Nanobody substitutions at the PRC barrel of RimM

The target is the PRC barrel domain of ribosome maturation factor RimM from Dehalococcoides mccartyi: KGVYYDFQLIGLEVTDLSGNRIGQIKEILHMPSNDIYVSSYGAKEALIPAVKDVVKEINLQKGQVIIDPIPGL

The starting binder is a 118-residue nanobody: QVQLQESGGGLVQAGGSLRLSCAASAAILSDGFAGWYRQAPGKERAAAAAAFGDESFGAADSVKGRFTISRDNAKNTVYLQMNSLKPEDTAVYYCAAADGNGFVLDYWGQGTQVTVSS

The two are predicted to dock like this:
């Protein structure tokens, strides 16, 4: 089903489709329609909407989340 | 150049309320991510609540049900309504926003101090 507990997602590495590191998930903010992944990389903060157009893969075994930061057409 | 400015911080007793404002010098708060982060003494900066586009928002579990976000697009302003304040909410609160459709928060305010006394 693709349903994950917060503890499974916190600590995962976030990369874009080209393999560039966006950061690491530090927290989940819950909204009625979808969650927001809070990602940090040094001083940079990113807010990632957990929707199909953006989150392309979650791999708990590799500890990785792959996102498309510029959603498709 | 876009600038964010917070206001509304101060000293309040536990159980009280405050409303923080974040004014933008351009219309970047209406359609993208805007959020409130806070940094308590001796702690790392952490997200408290964030909104995207329309009227929906997400909040950290520690503040859920107590903090809400609202917008006034005519004034390019985002508000954080803080109710039922606890001493643990004492922190510098920062407004942050992404540029356009980006996910990275490139714009940050200077912060406003909120102190909740017991």
């Amino acid at each position: 089903k693709g349903v994950y507990y917060d503890f499974q997602l916190i600590g995962l590495e976030v990369t874009d489709l080209s393999g560039n590191r966006i950061g690491q998930i530090k927290e989940i903010l819950h909204m009625p329609s979808n969650d927001i992944y809070v990602s940090s990389y040094g001083a940079k903060e990113a807010l990632i909407p957990a929707v199909k157009d953006v989150v392309k893969e979650i791999n708990l075994q590799k500890g990785q989340v792959i996102i498309d930061p510029i959603p498709g057409l | 150049q876009v600038q964010l400015q917070e206001s509304g911080g101060g000293l309040v007793q536990a159980g009280g309320s405050l409303r923080l404002s974040c004014a933008a010098s351009a219309a970047i708060l209406s359609d993208g991510f805007a959020g409130w982060y806070r940094q308590a003494p001796g702690k790392e900066r952490a997200a408290a609540a964030a909104a995207f586009g329309d009227e929906s928002f997400g909040a950290a579990d520690s503040v859920k049900g107590r903090f809400t976000i609202s917008r006034d697009n005519a004034k390019n302003t985002v508000y954080l309504q803080m109710n039922s304040l606890k001493p643990e909410d004492t922190a510098v609160y920062y407004c942050a926003a992404a540029d356009g459709n980006g996910f990275v928060l490139d714009y940050w305010g200077q912060g406003t101090q909120v102190t909740v006394s017991s």

Numbering runs sequentially along each chain rather than by an antibody scheme. The structures here are all models, so every effect on binding is a prediction, not a measurement.

The site centers on a target strand running from E45 to P49. In the starting design, CDR3 pairs with it through backbone hydrogen bonds, binder F103 to target L47 and binder L105 to target E45. The F103 ring lies among target P49, V54, I67 and P69, while binder F33 covers target I36, L47 and P49. From the framework, Y37 and W108 rest against target E45, A47 meets target V38, and R45 hydrogen bonds to the backbone of target A43. CDR2 lies beside target L29 to P32. Each step modifies the parent, meaning the best design up to that point.

The first step combines A to S at position 50 with G to Y at position 58, and predicted affinity decreases sharply. Both are in CDR2, where A50 grazes target L29, I36 and L47, and G58 grazes target L29, H30 and M31. The variant cannot be placed reliably on the target. A hydroxyl may be unwelcome among aliphatic side chains, or the tyrosine may lack room, but the effects cannot be separated.

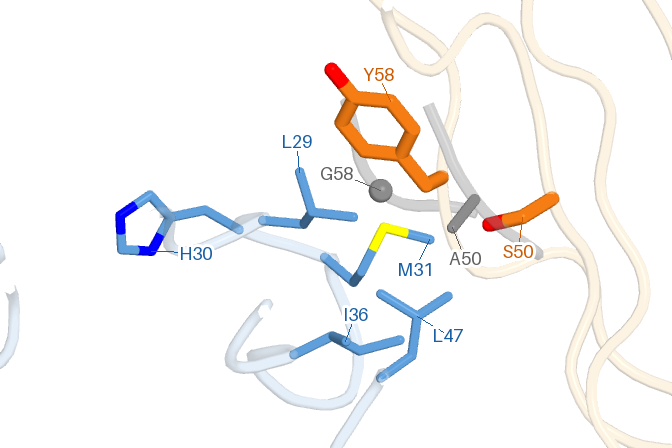
Binder G58Y and A50S near target L29, H30, M31, I36 and L47, with old side chains in gray, new ones in orange and target residues in blue. Only one of the repeated predictions is pictured each time, with dashes for its possible hydrogen bonds; the description keeps to bonds found in a majority of the models.

Next come N to P at position 101 and L to F at position 105, giving a much poorer predicted binder. Within CDR3, N101 has no consistent target contact, whereas the L105 side chain lies against target E45 and L47. The model finds no dependable arrangement for this complex. Proline could distort the loop, and the phenyl ring could crowd the paired strands.

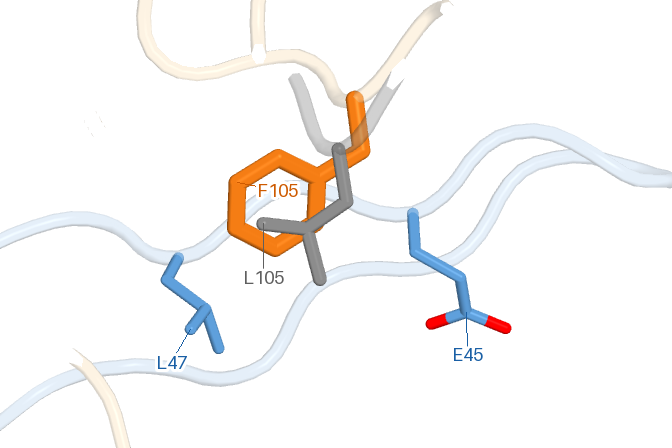
Binder L105F beside target E45 and L47.

F to S at position 103, together with L to H at position 105, is expected to reduce affinity greatly. These are the CDR3 residues that pair with the target strand, and both trade a hydrophobic side chain for a more polar one. The binding mode becomes uncertain, plausibly because the greasy surface around target L47 and P49 loses its cover.

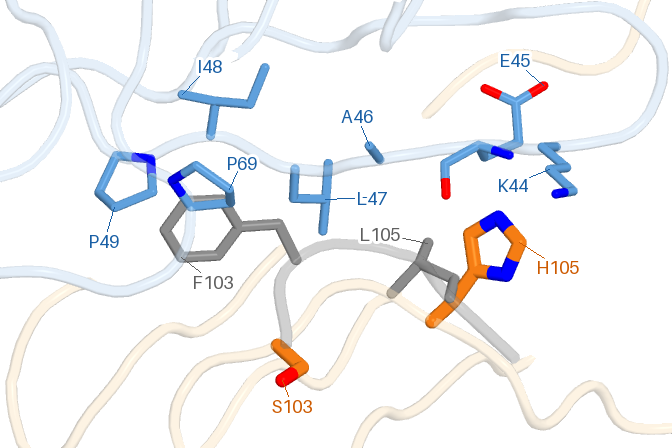
Binder F103S and L105H, laid onto the parent's pose, with target K44 to P49 and P69.

With F to P at position 57 and L to I at position 105, the nanobody is less likely to bind, by the model. In CDR2, proline keeps a light touch on target M31 and P32 but loses H30. Binder I105 retains the backbone bond to target E45 and the contact with L47, yet no longer nestles against E45. Binder Y37 trades its packing with target E45 for a hydrogen bond, while binder F33 and A47 lose target P49 and V38. New contacts with target P32 and P71 apparently do not compensate.

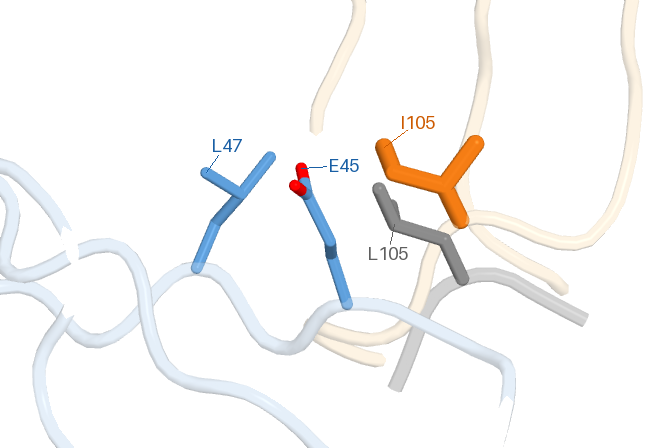
Binder L105I with target E45 and L47.

A to H at position 59, on its own, yields a poorer predicted binder. The CDR2 alanine only skims target L29 and H30. With histidine there, the backbone hydrogen bonds to target H30, and binder A47 gains contact with target L29. These gains do not explain the decline, a reminder that extra contacts need not mean a better interface.

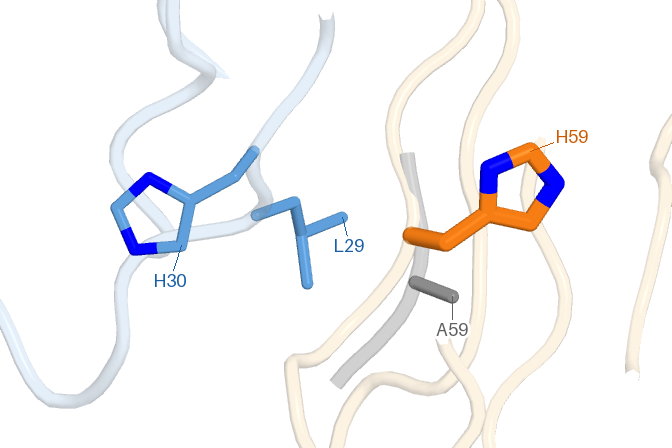
Binder A59H next to target L29 and H30.

The following step makes S to T at position 56 and A to G at position 59, and predicted affinity falls steeply. Both CDR2 residues are marginal in the parent, S56 near target M31 and A59 near target L29 and H30, yet no convincing complex emerges. Glycine's flexibility or threonine's branching may unsettle the loop.

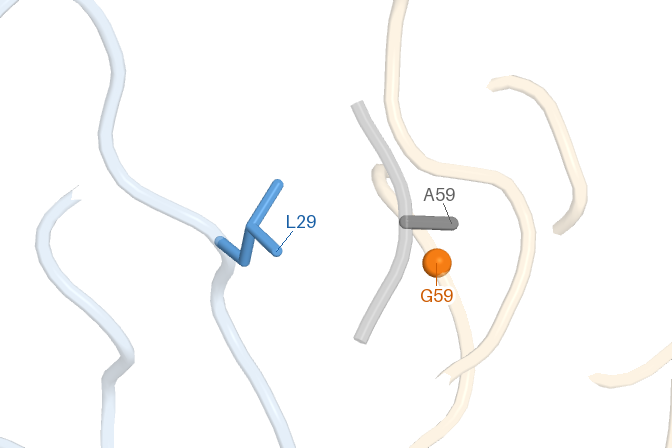
Binder A59G near target L29.

F to T at position 57 leaves predicted affinity essentially unchanged. Threonine brushes target H30, M31 and P32 just as phenylalanine does, which suggests that the ring contributes little. The parent stays as it is.

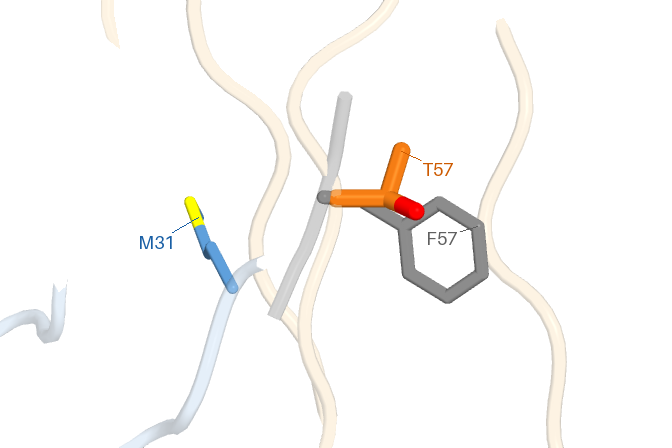
Binder F57T beside target M31.

Now L to F at position 105 is made alone, and the result is far less likely to bind, by the model. The leucine's fit against target E45 and L47 gives way to an undefined binding mode. This substitution is therefore enough to produce the kind of loss seen in the second step, without the proline. A rigid, flat ring probably cannot occupy the leucine's space.

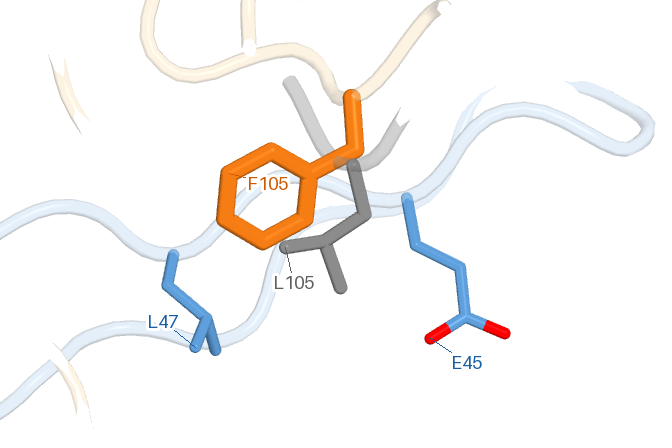
Binder L105F at target E45 and L47.

Pairing A to F at position 59 with V to H at position 104 has no clear effect on predicted affinity. Binder F59 makes the same backbone bond to target H30 that histidine made. In CDR3, V104 only skirts target E45 and A46, whereas H104 reaches target I22. Binder Y37 adds target V38 and a hydrogen bond to E45, and binder A47 adds target L29. Again more contacts bring no advantage, although opposing effects could be cancelling. Neither substitution is kept.

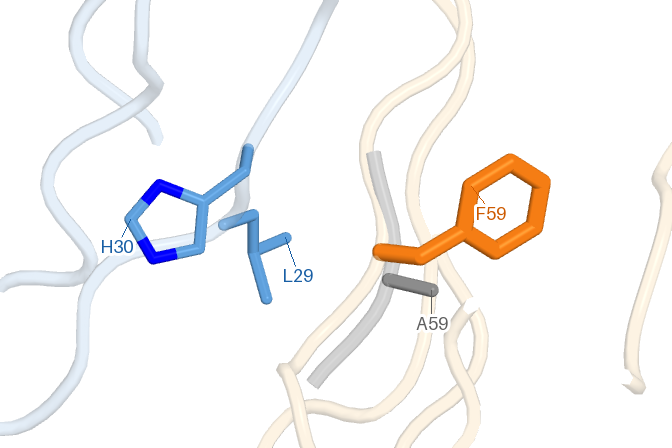
Binder A59F with target L29 and H30.

F to V at position 103 and V to I at position 104 together make a better predicted binder. Valine gives up the ring's contacts with target P49, V54 and I67, but sits against I48 and P69. Its backbone keeps the bond to target L47 and now also bonds to P69. Binder I104 leans on target K44, and binder A50 settles onto target L47. Perhaps the smaller side chain at 103 lets CDR3 seat more closely, and β-branched residues do suit an extended strand. Neither substitution can take the credit alone, and both pass into the new parent.

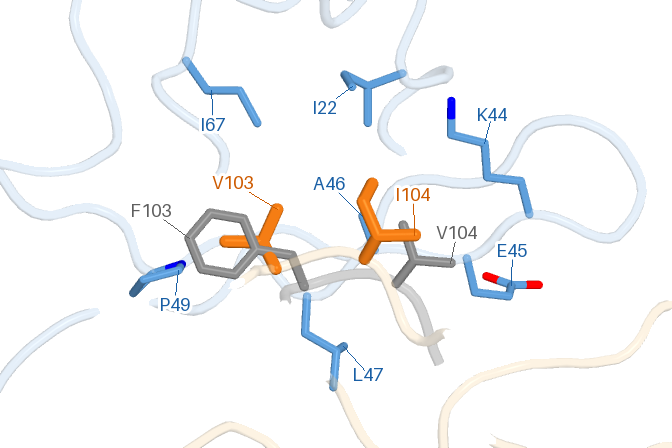
Binder F103V and V104I with target I22, K44 to L47, P49 and I67.

On this parent, F to T at position 57 is expected to leave affinity about where it is. The faint contacts with target H30, M31 and P32 persist. Binder A50 and S56 ease away from target L47 and M31, respectively, at no evident cost. The threonine is not retained.

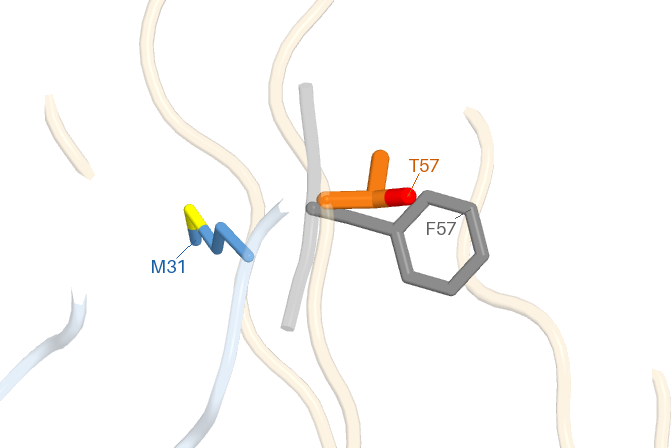
Binder F57T near target M31.

F to R at position 33 with F to H at position 57 gives neither a better nor a poorer predicted binder. In CDR1, arginine only grazes target L47 and P49 and leaves I36, while H57 remains as peripheral as the phenylalanine. Binder F52 now lies against target I36 and L47, so it may be filling in for the missing ring, which would explain why a charge is tolerated beside this hydrophobic patch. The parent is unchanged.

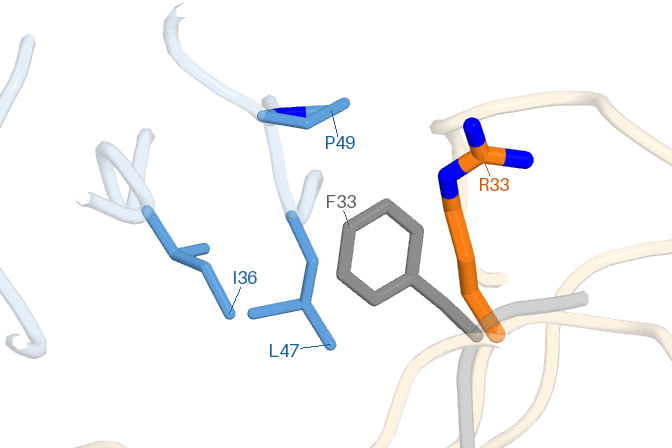
Binder F33R with target I36, L47 and P49.

L to F at position 105, now alongside V103 and I104, causes a large decrease in predicted affinity. Where leucine holds against target E45 and L47, phenylalanine again leaves the model without a credible complex. Shrinking residue 103 has evidently not made room for a ring here.

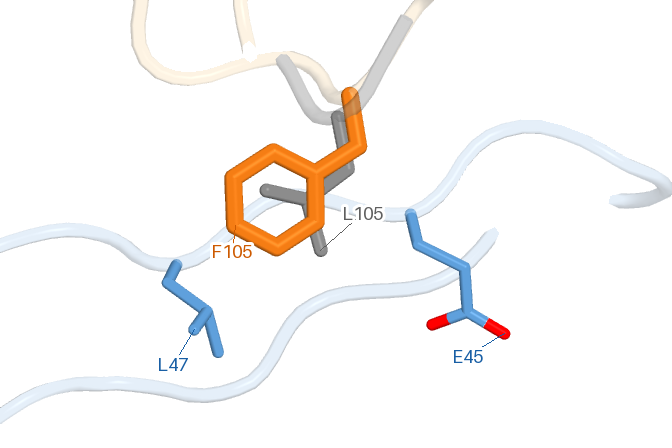
Binder L105F alongside target E45 and L47.

The next step, F to I at position 57 plus A to Y at position 59, is expected to reduce affinity. Isoleucine touches target M31 and I36 lightly and leaves H30 and P32. Tyrosine engages target L29 and H30 no more than alanine does, and binder S56 loses its contact with target M31. The added bulk at 59 seems to find nothing to fill.

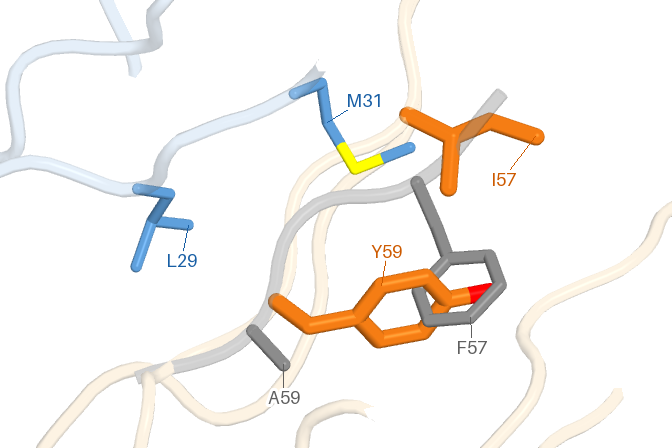
Binder F57I and A59Y near target L29 and M31.

Predicted affinity decreases with A to L at position 59 and N to L at position 101. Binder L59 stays on the fringe of target L29 and H30. In this parent N101 skims target P69 and P71, and leucine keeps only the touch on P69. Binder A50 also loses target L47. Both leucines probably add hydrophobic surface without burying it.

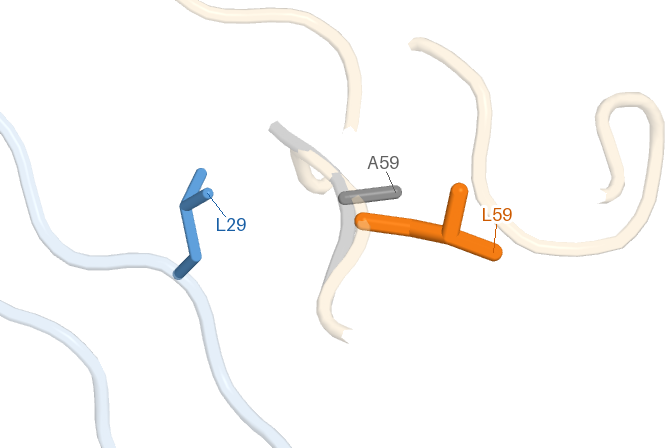
Binder A59L beside target L29.

L to W at position 105 produces a far poorer predicted binder. The leucine's backbone bond to target E45 and its packing with E45 and L47 are replaced by no well-defined interface. As with phenylalanine, the likely reason is that an aromatic side chain is too bulky to sit over the paired strands.

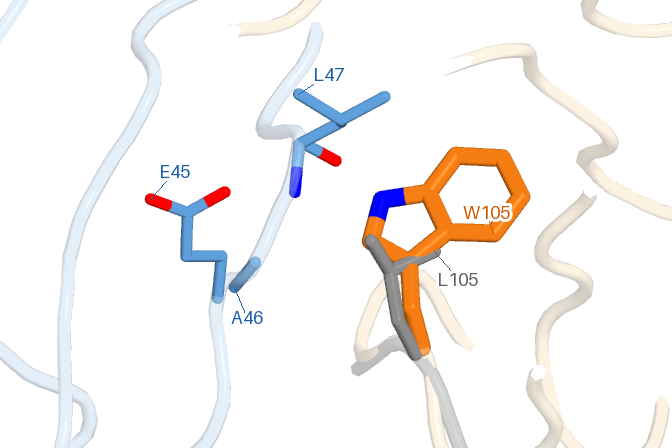
Binder L105W with target E45, A46 and L47.

With F to L at position 33, predicted affinity increases. The CDR1 leucine maintains contact with target L47 and P49 but lets go of I36, and binder V103 no longer rests on target I48. The contacts alone do not account for the gain. One reading is that a smaller, more flexible hydrophobe fits this patch more comfortably than a ring, while covering it better than arginine. L33 joins the parent.

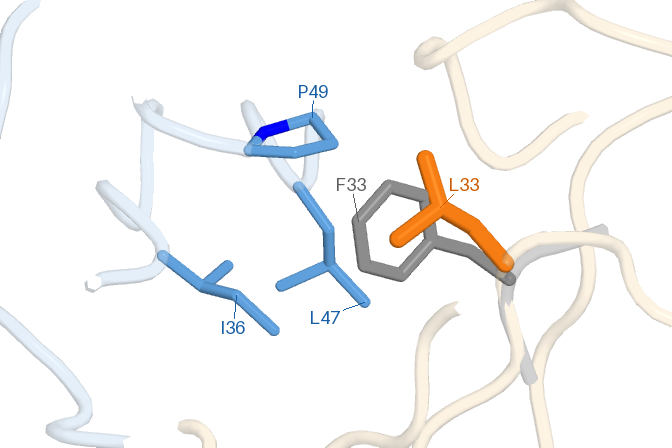
Binder F33L with target I36, L47 and P49.

V to I at position 103 and L to Q at position 105 make the design much less likely to bind, by the model. Binder I103 contacts target A46 and P69 and keeps the backbone bond to L47, but the one to P69 is gone. Binder Q105 preserves the leucine's contacts, though it puts a polar amide against the hydrocarbon of target L47. Either the lost bond or the cost of desolvating that amide could be responsible.

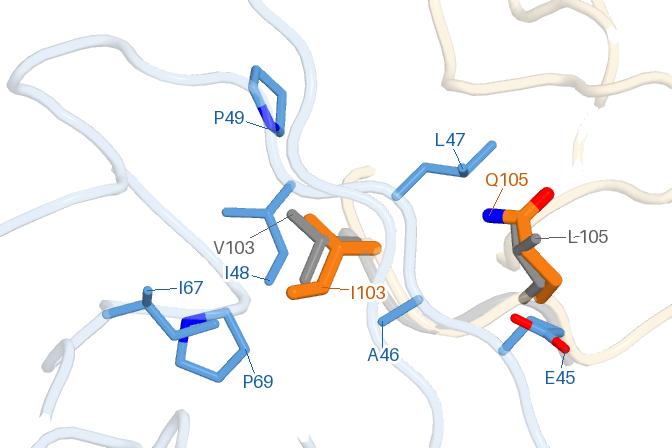
Binder V103I and L105Q with target E45 to P49, I67 and P69.

F to L at position 52 makes little difference to predicted affinity. The CDR2 phenylalanine spans target M31 and P49, while leucine keeps only P49. The contact with target M31 thus appears dispensable, and the parent retains F52.

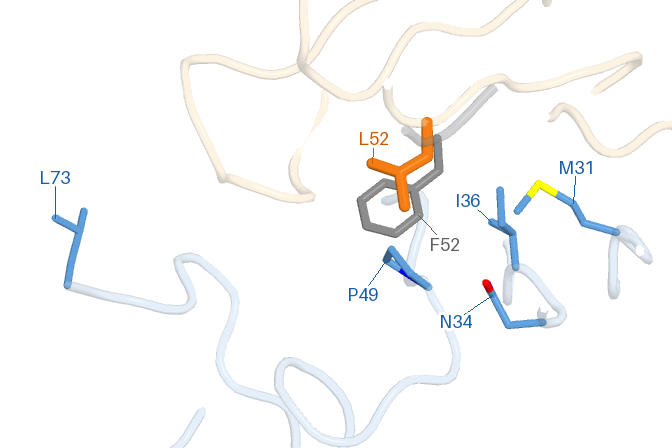
Binder F52L with target M31, N34, I36, P49 and L73.

The best design overall carries F to L at position 33, F to V at position 103 and V to I at position 104. It is a far better predicted binder than the start, and its interface is modeled with confidence.

Its sequence is: QVQLQESGGGLVQAGGSLRLSCAASAAILSDGLAGWYRQAPGKERAAAAAAFGDESFGAADSVKGRFTISRDNAKNTVYLQMNSLKPEDTAVYYCAAADGNGVILDYWGQGTQVTVSS

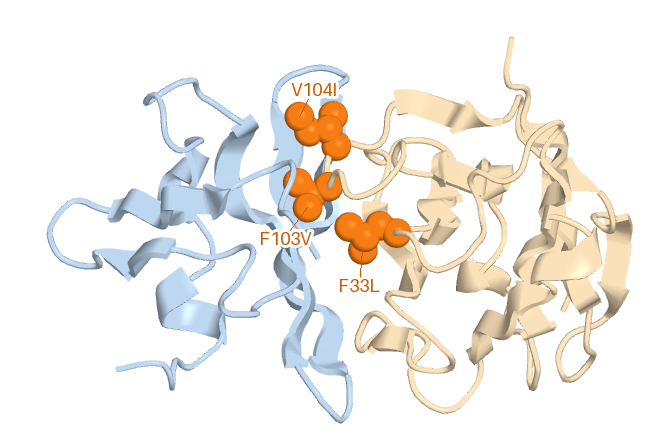
The final complex, with the target in pale blue, the binder in pale orange and side chains that differ from the start as orange spheres.

For this target, the predictions favor a CDR3 that pairs backbone to backbone with target E45 and L47 and also bonds to P69. At binder position 103 they favor a compact valine, with isoleucine at 104, although the two were only introduced together. Position 105 appears the most demanding and is best left as leucine: aromatic rings there are enough to wreck the modeled complex, and every variant with isoleucine, histidine or glutamine also fares worse, albeit with a companion substitution.

Around that strand, the model prefers modest hydrophobic cover for target L47 and P49, supplied by binder L33 and A50 and by phenylalanine or leucine at 52. The framework completes the interface, with binder Y37 and W108 against target E45, binder A47 against target V38, and binder R45 bonding to the backbone of target A43 and forming a salt bridge with E45. These framework positions were never varied, so their preferences are untested. At the CDR2 edge, position 57 tolerates threonine, while no replacement for alanine at 59 brings a predicted gain. The things to avoid are bulk at 105, polar replacements at the strand-pairing positions, and larger side chains at the rim that merely add contacts.